Client: The target is a HemN C-terminal domain-containing protein from Vibrio.

Target sequence: MQSNLCLQLHSSLHMDSLTLLRYLTLQPMGICHFAEIQSSITDYLSHPIDKVLNTLQSSDCIHLKENRIALTDFGLDFVEMNNYT

Starting nanobody, numbered sequentially: QVQLQESGGGLVQTGGSLRLSCKASGRTDGIKFMAWSRQAPGKQREFVASISIDSGSKYYSGSVKGRFTVSRDNAKETVYLQMNDLKPEDSAVYYCAAIVREDRGGGTKRQKYWGRGTQVTVSS

Backbone model:
């Protein structure tokens, strides 16, 4: 399922983290409901979305409250670090 | 302007350890985030680890998690990368980077700075 498919590339957990964080940068205030992000990006991740979210939360890249996901300043810095010029 | 200087690279045997340092100088008061990346010949630069200057929050790539530790000494304006259990695939030029945040009316501006790099070579 993860190789040679047009919608999903095999990627590391850190690349999946970037995919999710970049999606959040496009949302108002960097905030998104869990159901919305799940429906929008799951097909682009190689890892289960719960694992990606747990990694980002434990690294302080996002805050999880109720059913909302909010980008932190550390998460924004991480995205900027991984943007090519 | 921010200048970053890496040091501590060298030749080490598989299973060995090295500690890299990155000293920041210049206008450093806005530095909020520092990171390590690496680039092996013929490969793209890849993310290794990062640290928040204020909170100490850390993020590691999967390839180094459990073997590398990033840390900071705020008084010396220096970030470290402790690399343990080194493997030949860890051989690369290691680059330090910093994100400077500046608050301006209407938002926060982020500027990225890179060091010159330090070579790490892990022999089998």
């Amino acid at each position: 399922m993860q190789s040679n498919l047009c919608l999903q590339l095999h990627s590391s957990l850190h690349m999946d983290s970037l995919t999710l964080l970049r999606y959040l940068t496009l949302q108002p205030m960097g905030i998104c409901h869990f159901a919305e992000i799940q429906s929008s990006i799951t097909d682009y991740l190689s890892h289960p979305i719960d694992k990606v979210l747990n990694t980002l939360q434990s690294s302080d890249c996002i805050h999880l409250k109720e059913n909302r996901i909010a980008l932190t300043d550390f998460g924004l810095d991480f995205v900027e670090m991984n943007n090519y010029t | 302007q921010v200048q970053l200087q890496e040091s501590g690279g060298g030749l080490v045997q598989t299973g060995g350890s090295l500690r890299l340092s990155c000293k920041a100088s210049g206008r450093t008061d806005g530095i909020k985030f520092m990171a390590w990346s690496r680039q092996a010949p013929g490969k793209q630069r890849e993310f290794v680890a990062s640290i928040s200057i204020d909170s100490g929050s850390k993020y590691y790539s999967g390839s180094v998690k459990g073997r590398f530790t990033v840390s900071r000494d705020n008084a010396k304006e220096t970030v470290y990368l402790q690399m343990n259990d080194l493997k030949p695939e860890d051989s690369a030029v290691y680059y330090c980077a910093a994100i400077v945040r500046e608050d301006r009316g209407g938002g926060t501006k982020r500027q990225k700075y890179w060091g010159r790099g330090t070579q790490v070579t892990v022999s089998s």

Consultant: All structures and outcomes here are computed predictions, untested by experiment.

Client: What about Tyr59Ser with Arg110Ala? The binder's CDR2 Tyr59 contacts the target's His14, Ser17, Thr55, Ser59 and Phe78, while its CDR3 Arg110 forms salt bridges with Asp73 and Asp77.

Consultant: The modelled interface deteriorates sharply, leaving no reliable pose. Losing both a broad ring and a charge pairing probably removes two anchors.

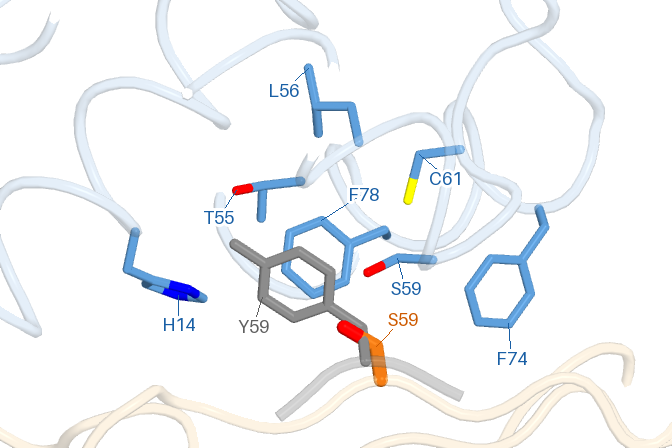
Tyr59Ser near His14, Thr55 and Phe78, with the old side chain gray, the new one orange and target residues blue. Each close-up shows one of several predicted models, with close polar atoms joined by dashes; the text goes by what most predictions agree on, which may be fewer bonds.

Client: And Tyr59Leu with Arg110Tyr, at the same two sites?

Consultant: Again it deteriorates badly, with no dependable placement. Bulk alone seems insufficient: leucine lacks tyrosine's hydrogen bond to the target's Ser17, and tyrosine lacks arginine's charge.

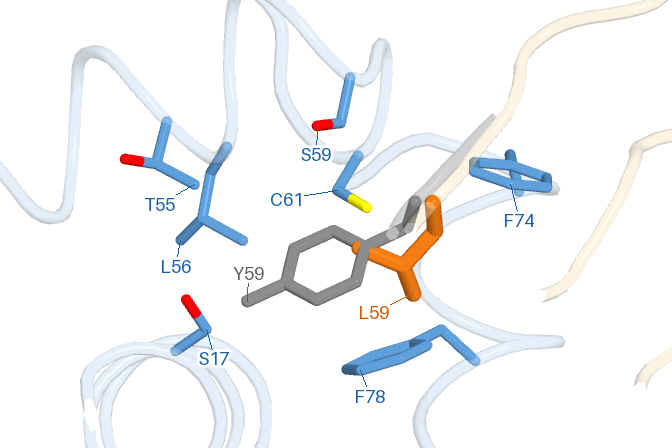
Tyr59Leu, overlaid on the parent's pose, near Ser17, Thr55 and Phe78.

Client: Phe33Met, Ala35Tyr and Ser52Thr? CDR1's Phe33 rests against the target's Phe74, Asp77, Phe78 and Met81; Ala35 meets Met81, and CDR2's Ser52 meets Phe74.

Consultant: The modelled interface deteriorates severely, and the pose becomes uncertain. Tyrosine may overcrowd the space alanine occupies, though any swap could contribute.

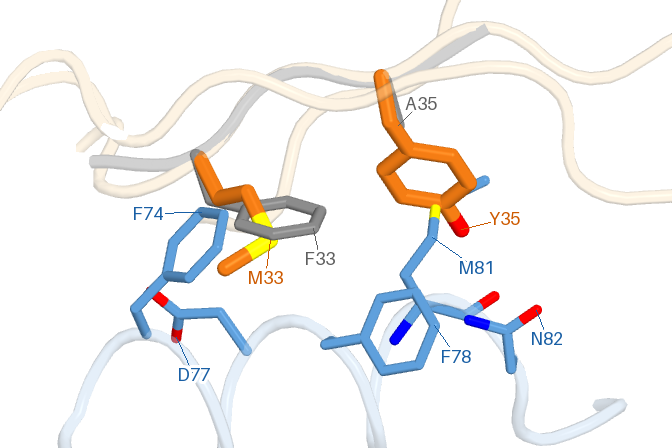
Phe33Met and Ala35Tyr, overlaid on the parent's pose, near Phe78 and Met81.

Client: Ser50Val, Arg101Lys and Lys112Thr? Ser50 grazes the target's Phe74 and Phe78. In CDR3, Arg101 pairs with Asp73 and Asp77, and Lys112 hydrogen-bonds to the backbone of Glu80, Met81 and Asn83.

Consultant: It deteriorates greatly, without a credible pose. Lysine preserves the charge at 101, but threonine is probably too short for those backbone bonds.

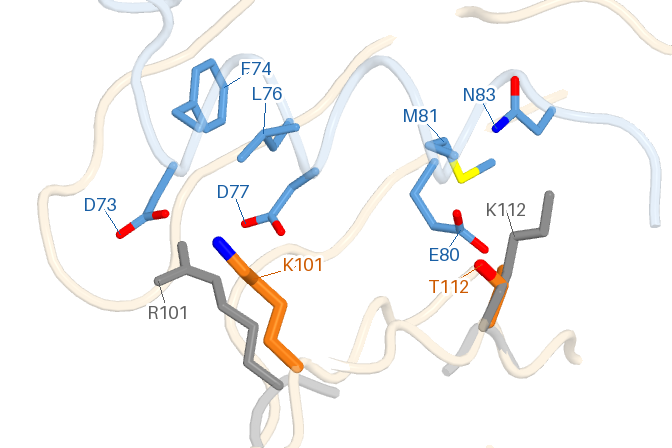
Arg101Lys and Lys112Thr, overlaid on the parent's pose, near Asp77 and Met81.

Client: Lys32Asn with Lys112Arg? CDR1's Lys32 only brushes the target's Asp77, while Lys112 makes those backbone bonds.

Consultant: The modelled interface improves, making this the parent. Asn32 stays peripheral, and Arg112 keeps the bonds to Met81 and Asn83. The binder's Ser55 gains a hydrogen bond to Asp60, and Tyr59 one to Leu13's backbone, although Arg101 loses its Asp73 salt bridge. A small repositioning may explain the gain.

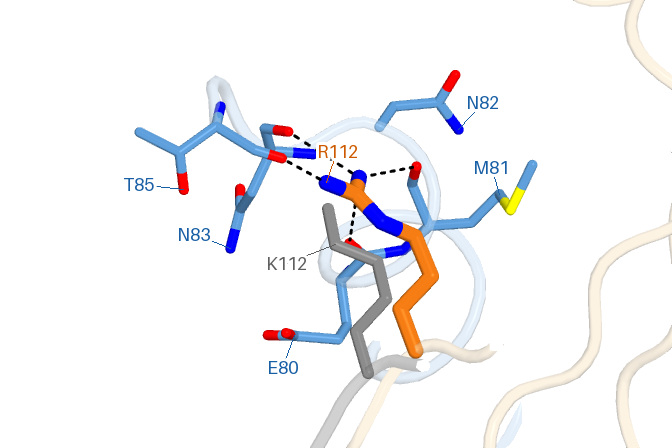
Lys112Arg near Glu80, Met81 and Asn83.

Client: Phe33Trp, Tyr59Leu and Arg112Leu? The first two residues flank the target's Phe78, and Arg112 holds its backbone.

Consultant: A steep deterioration follows, with no trustworthy pose. Neither leucine side chain can hydrogen-bond, and tryptophan may be too large.

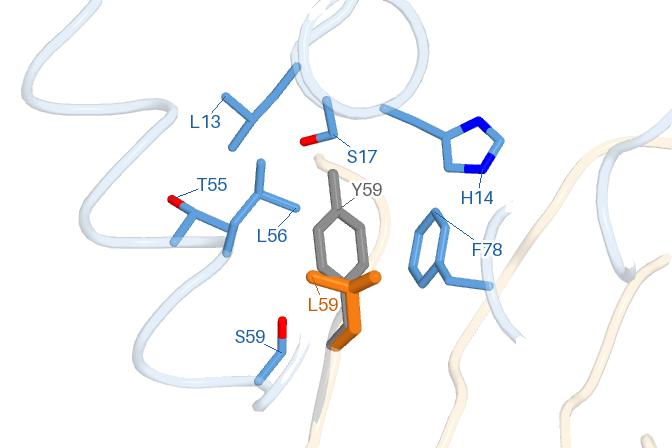
Tyr59Leu, overlaid on the parent's pose, near His14, Ser17 and Phe78.

Client: Asn32His, Phe33Ile and Arg112Asn? Asn32 skims the target's Phe74 and Asp77, Phe33 covers both, and Arg112 bonds to Met81 and Asn83.

Consultant: The modelled interface deteriorates drastically and has no settled arrangement. Asparagine can donate hydrogen bonds, but probably lacks the reach needed at 112.

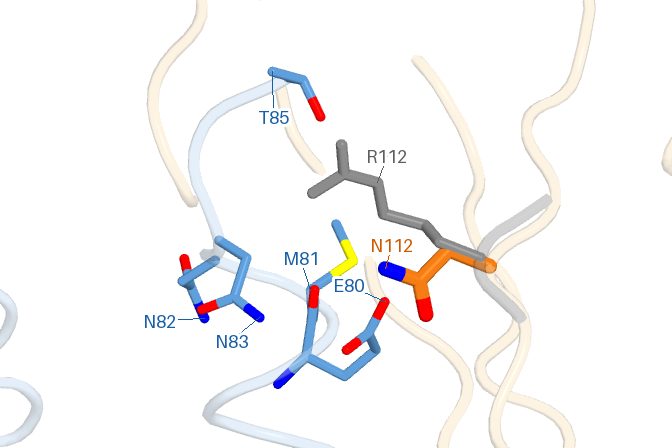
Arg112Asn, overlaid on the parent's pose, near Met81 and Asn83.

Client: Ser52Arg with Arg101Gly? Ser52 lies against the target's Phe74, and Arg101 pairs with Asp77.

Consultant: It deteriorates heavily; no pose is convincing. Glycine removes a salt bridge and may loosen CDR3, while arginine could crowd Phe74.

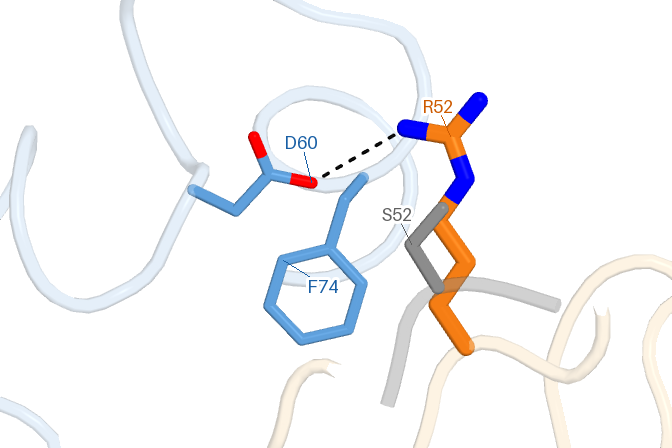
Ser52Arg near Asp60 and Phe74.

Client: Lys58His, Ala97Leu and Arg112Thr? CDR2's Lys58 grazes the target's Ser58 and Ser59, while Ala97 and Arg112 both touch Met81.

Consultant: The deterioration is large, and the placement unresolved. Leucine may crowd Met81, and threonine again shortens the side chain at 112.

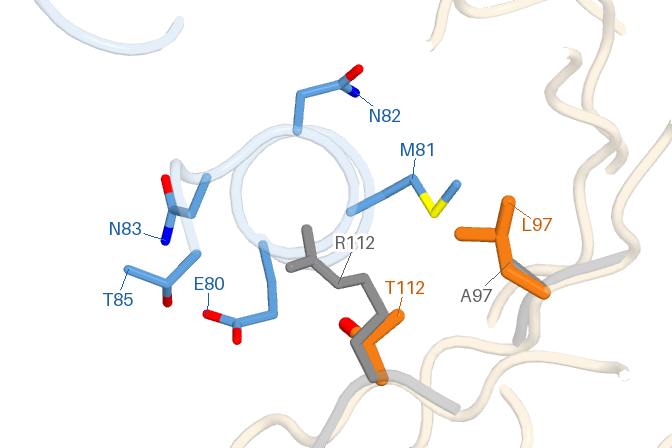
Arg112Thr and Ala97Leu, overlaid on the parent's pose, near Met81 and Asn83.

Client: Asn32Arg, Phe33Leu and Arg112Lys? These replace the light touch on the target's Phe74 and Asp77, the ring against Phe78 and Met81, and the backbone contact.

Consultant: Here the modelled interface improves, and all three carry forward. Arg32 remains marginal, Leu33 keeps all of phenylalanine's partners, and Lys112 recovers the bond to Glu80's backbone. Tyr59 loses one to His14's backbone. Position 33 apparently needs no ring, but the credit cannot be divided.

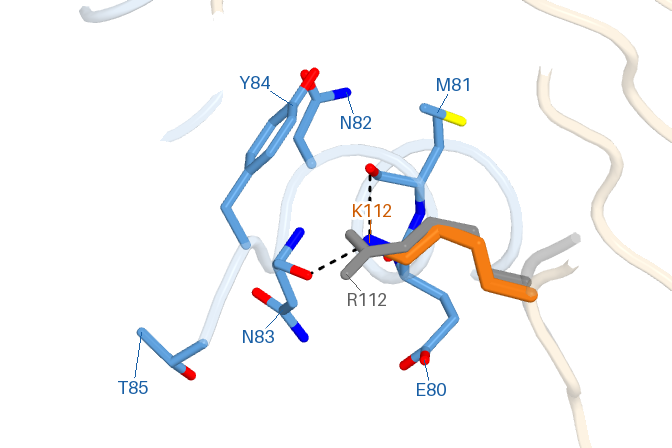
Arg112Lys near Glu80, Met81 and Asn83.

Client: Ser55Ala with Lys112Asn? Ser55 hydrogen-bonds to the target's Asp60, and Lys112 to three backbone positions.

Consultant: It deteriorates sharply, with no reliable pose. Alanine cannot make serine's bond, and asparagine loses lysine's length and charge, so both sites probably suffer.

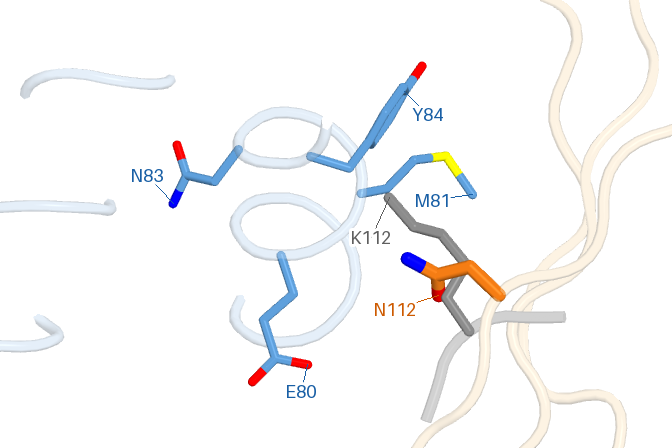
Lys112Asn near Glu80, Met81 and Asn83.

Client: Arg32Lys, Ile99Val and Arg101Asn? Arg32 is peripheral, CDR3's Ile99 touches the target's Asp77, Glu80 and Met81, and Arg101 pairs with Asp77.

Consultant: The modelled interface deteriorates greatly. Lys32 gains a salt bridge to Asp73, but Val99 loses Asp77 and Asn101 has no steady partner. The new bridge seemingly cannot offset those losses.

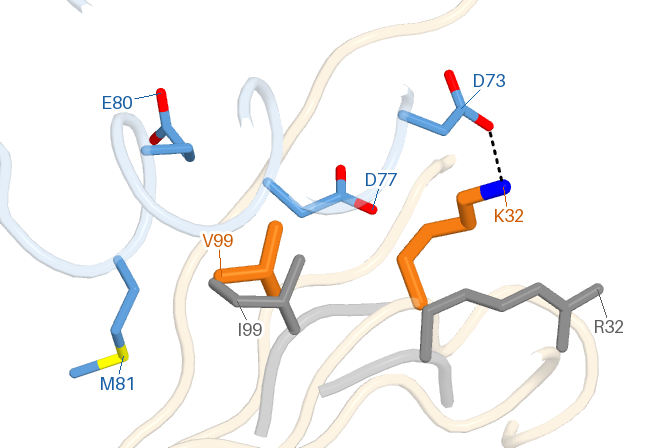
Ile99Val and Arg32Lys near Asp73, Asp77 and Met81.

Client: Ile51Leu with Arg101His? Ile51 just reaches the target's Phe74; Arg101 contacts Asp73 and Asp77.

Consultant: It deteriorates, though less drastically. Leu51 makes no lasting contact, and His101 offers Asp77 a hydrogen bond instead of a salt bridge. Tyr59 trades its bonds to Leu13 and Ser17 for one to His14. Mostly neutral histidine probably replaces arginine only partly.

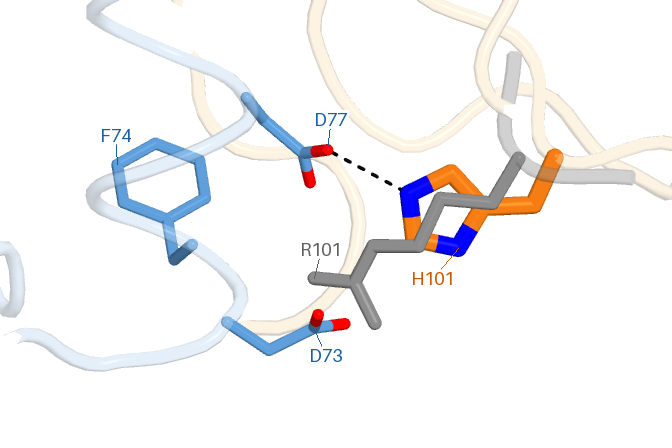
Arg101His near Asp73, Phe74 and Asp77.

Client: Ser52Tyr, Ser55Asn and Ile99Phe? The serines meet the target's Phe74 and Asp60 respectively, and Ile99 lies against Asp77, Glu80 and Met81.

Consultant: The modelled interface deteriorates severely, leaving the pose in doubt. Two new rings may not fit these close contacts.

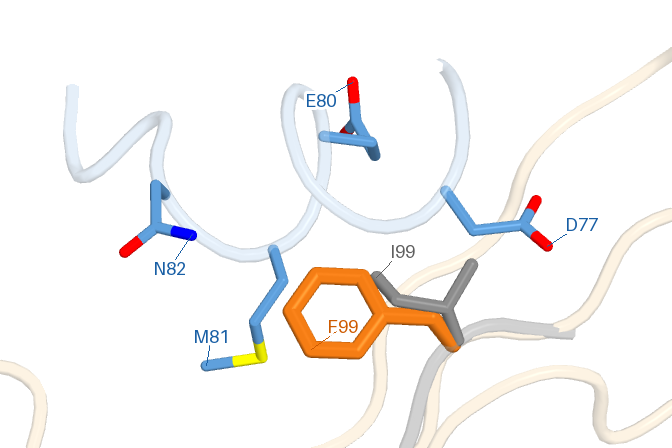
Ile99Phe, overlaid on the parent's pose, near Asp77, Glu80 and Met81.

Client: Asp54Glu, Ser55Arg and Lys58Thr, all in CDR2? Asp54 has no steady partner, Ser55 bonds to the target's Asp60, and Lys58 brushes Ser59.

Consultant: The modelled interface improves, giving a new parent. Arg55 lies against Asp60 and forms a salt bridge, and the binder's Ser57 gains a bond to Ser59's backbone. Glu54 and Thr58 contribute little contact, so the charge pair is the likeliest cause, though it is not isolated.

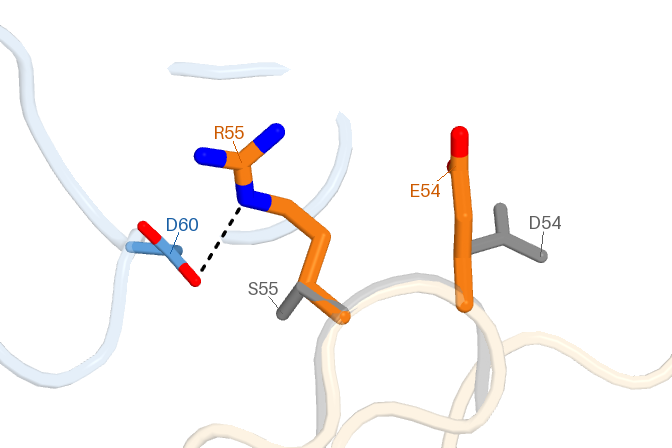
Ser55Arg and Asp54Glu near Asp60.

Client: Leu33Gly, Ile99Leu and Lys112Glu? All three residues touch the target's Met81, and Lys112 also bonds to its backbone.

Consultant: It deteriorates badly, with no dependable placement. Glycine removes hydrophobic packing, and glutamate is likely repelled by the backbone oxygens that suit lysine.

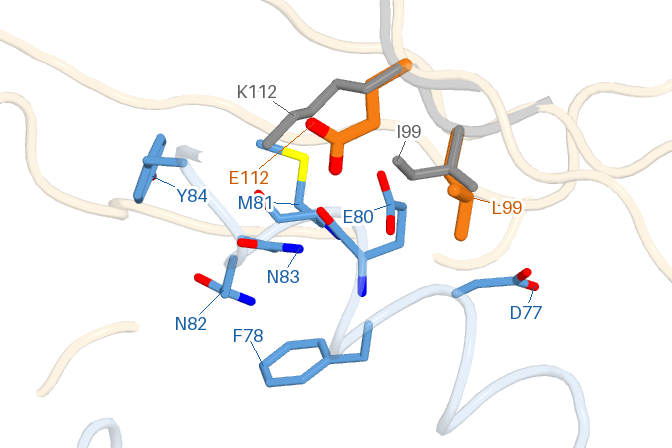
Lys112Glu and Ile99Leu, overlaid on the parent's pose, near Glu80, Met81 and Asn83.

Client: Arg32Leu, Arg55Lys and Ser57Ile? Arg32 skims the target's Phe74 and Asp77, Arg55 pairs with Asp60, and Ser57 hydrogen-bonds to Ser59 and Asp60.

Consultant: The modelled interface deteriorates steeply. Leu32 touches Asp77 and Lys55 keeps the salt bridge, but Ile57 only packs where serine bonded. The framework gains contacts with Asn82 and Tyr84, while Leu33 loses Phe78 and Tyr59 loses its bonds to Leu13 and Ser17. Bulk at 57 may tilt the binder.

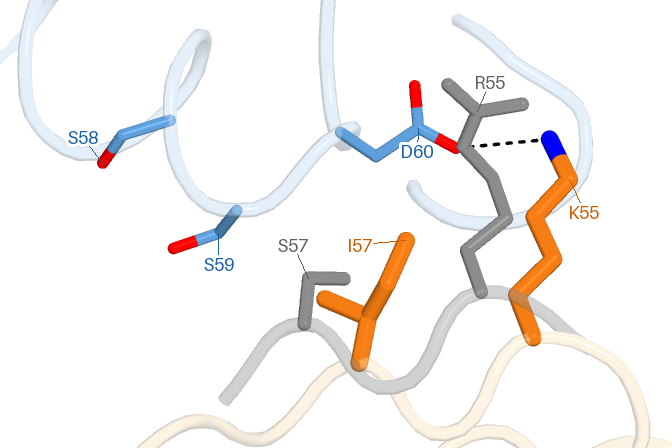
Ser57Ile and Arg55Lys near Ser58, Ser59 and Asp60.

Client: Ser52Val with Arg110Tyr? Ser52 meets the target's Phe74; Arg110 bonds to Asp73's backbone, pairs with Asp77 and lies along Leu76 and Glu80.

Consultant: It deteriorates heavily, without a credible pose. An uncharged ring probably suits this acidic patch poorly, and valine may crowd Phe74.

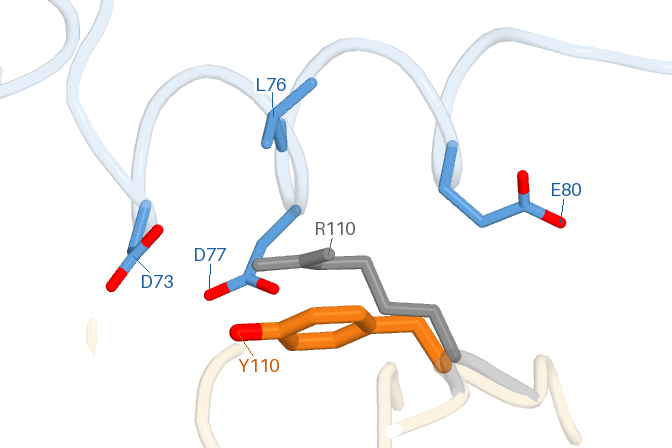
Arg110Tyr, overlaid on the parent's pose, near Asp73, Asp77 and Glu80.

Client: Leu33Ala, Ala35Ile and Tyr59Gln? Leu33 and Ala35 touch the target's Met81, and Tyr59 spans His14, Ser17, Thr55, Ser59 and Phe78.

Consultant: The deterioration is again large, and the pose uncertain. Two broad contacts probably shrink, while isoleucine adds bulk where room may be scarce.

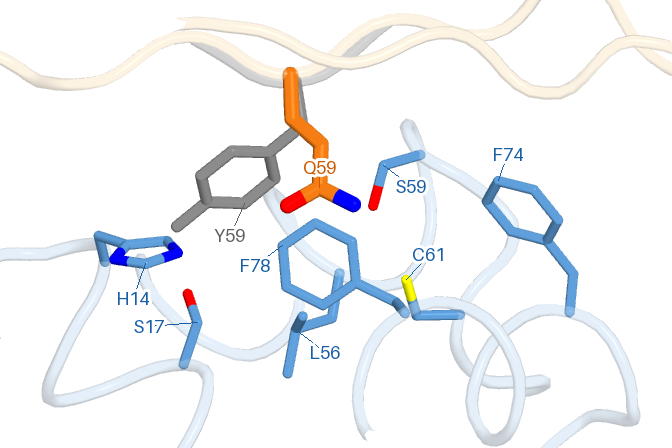
Tyr59Gln, overlaid on the parent's pose, near His14, Ser17 and Phe78.

Client: Which design is best overall?

Consultant: The current parent, which differs from the start by Lys32Arg, Phe33Leu, Asp54Glu, Ser55Arg and Lys58Thr. Its modelled interface is greatly improved and confidently predicted.

Final sequence: QVQLQESGGGLVQTGGSLRLSCKASGRTDGIRLMAWSRQAPGKQREFVASISIERGSTYYSGSVKGRFTVSRDNAKETVYLQMNDLKPEDSAVYYCAAIVREDRGGGTKRQKYWGRGTQVTVSS

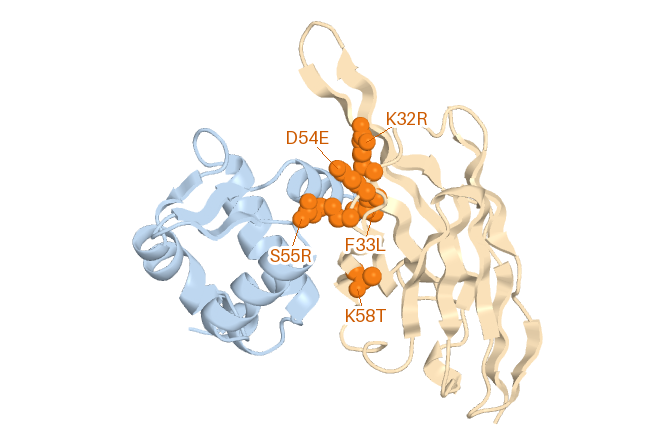
The final complex, with the target pale blue, the binder pale orange and side chains that differ from the start as orange spheres.

Client: What does this target want from a binder?

Consultant: The predictions favor hydrophobic cover for the target's Phe74, Phe78 and Met81, supplied by the binder's Leu33 and Ile99, framework Phe47 and Trp114, and small residues at 35, 52 and 97. Binder Tyr59 adds a broad ring and hydrogen bonds to Leu13 and Ser17.

Around that core, they favor positive charge: arginines at 101 and 110 for the target's Asp73 and Asp77, Arg55 for Asp60 with Ser57 bonding alongside, and lysine or arginine at 112 for the backbone around Met81.

They disfavor enlarging the small residues, stripping position 33, replacing Tyr59, or removing the charge at 101, 110 or 112. Because every design combines swaps, each single-position preference remains an inference.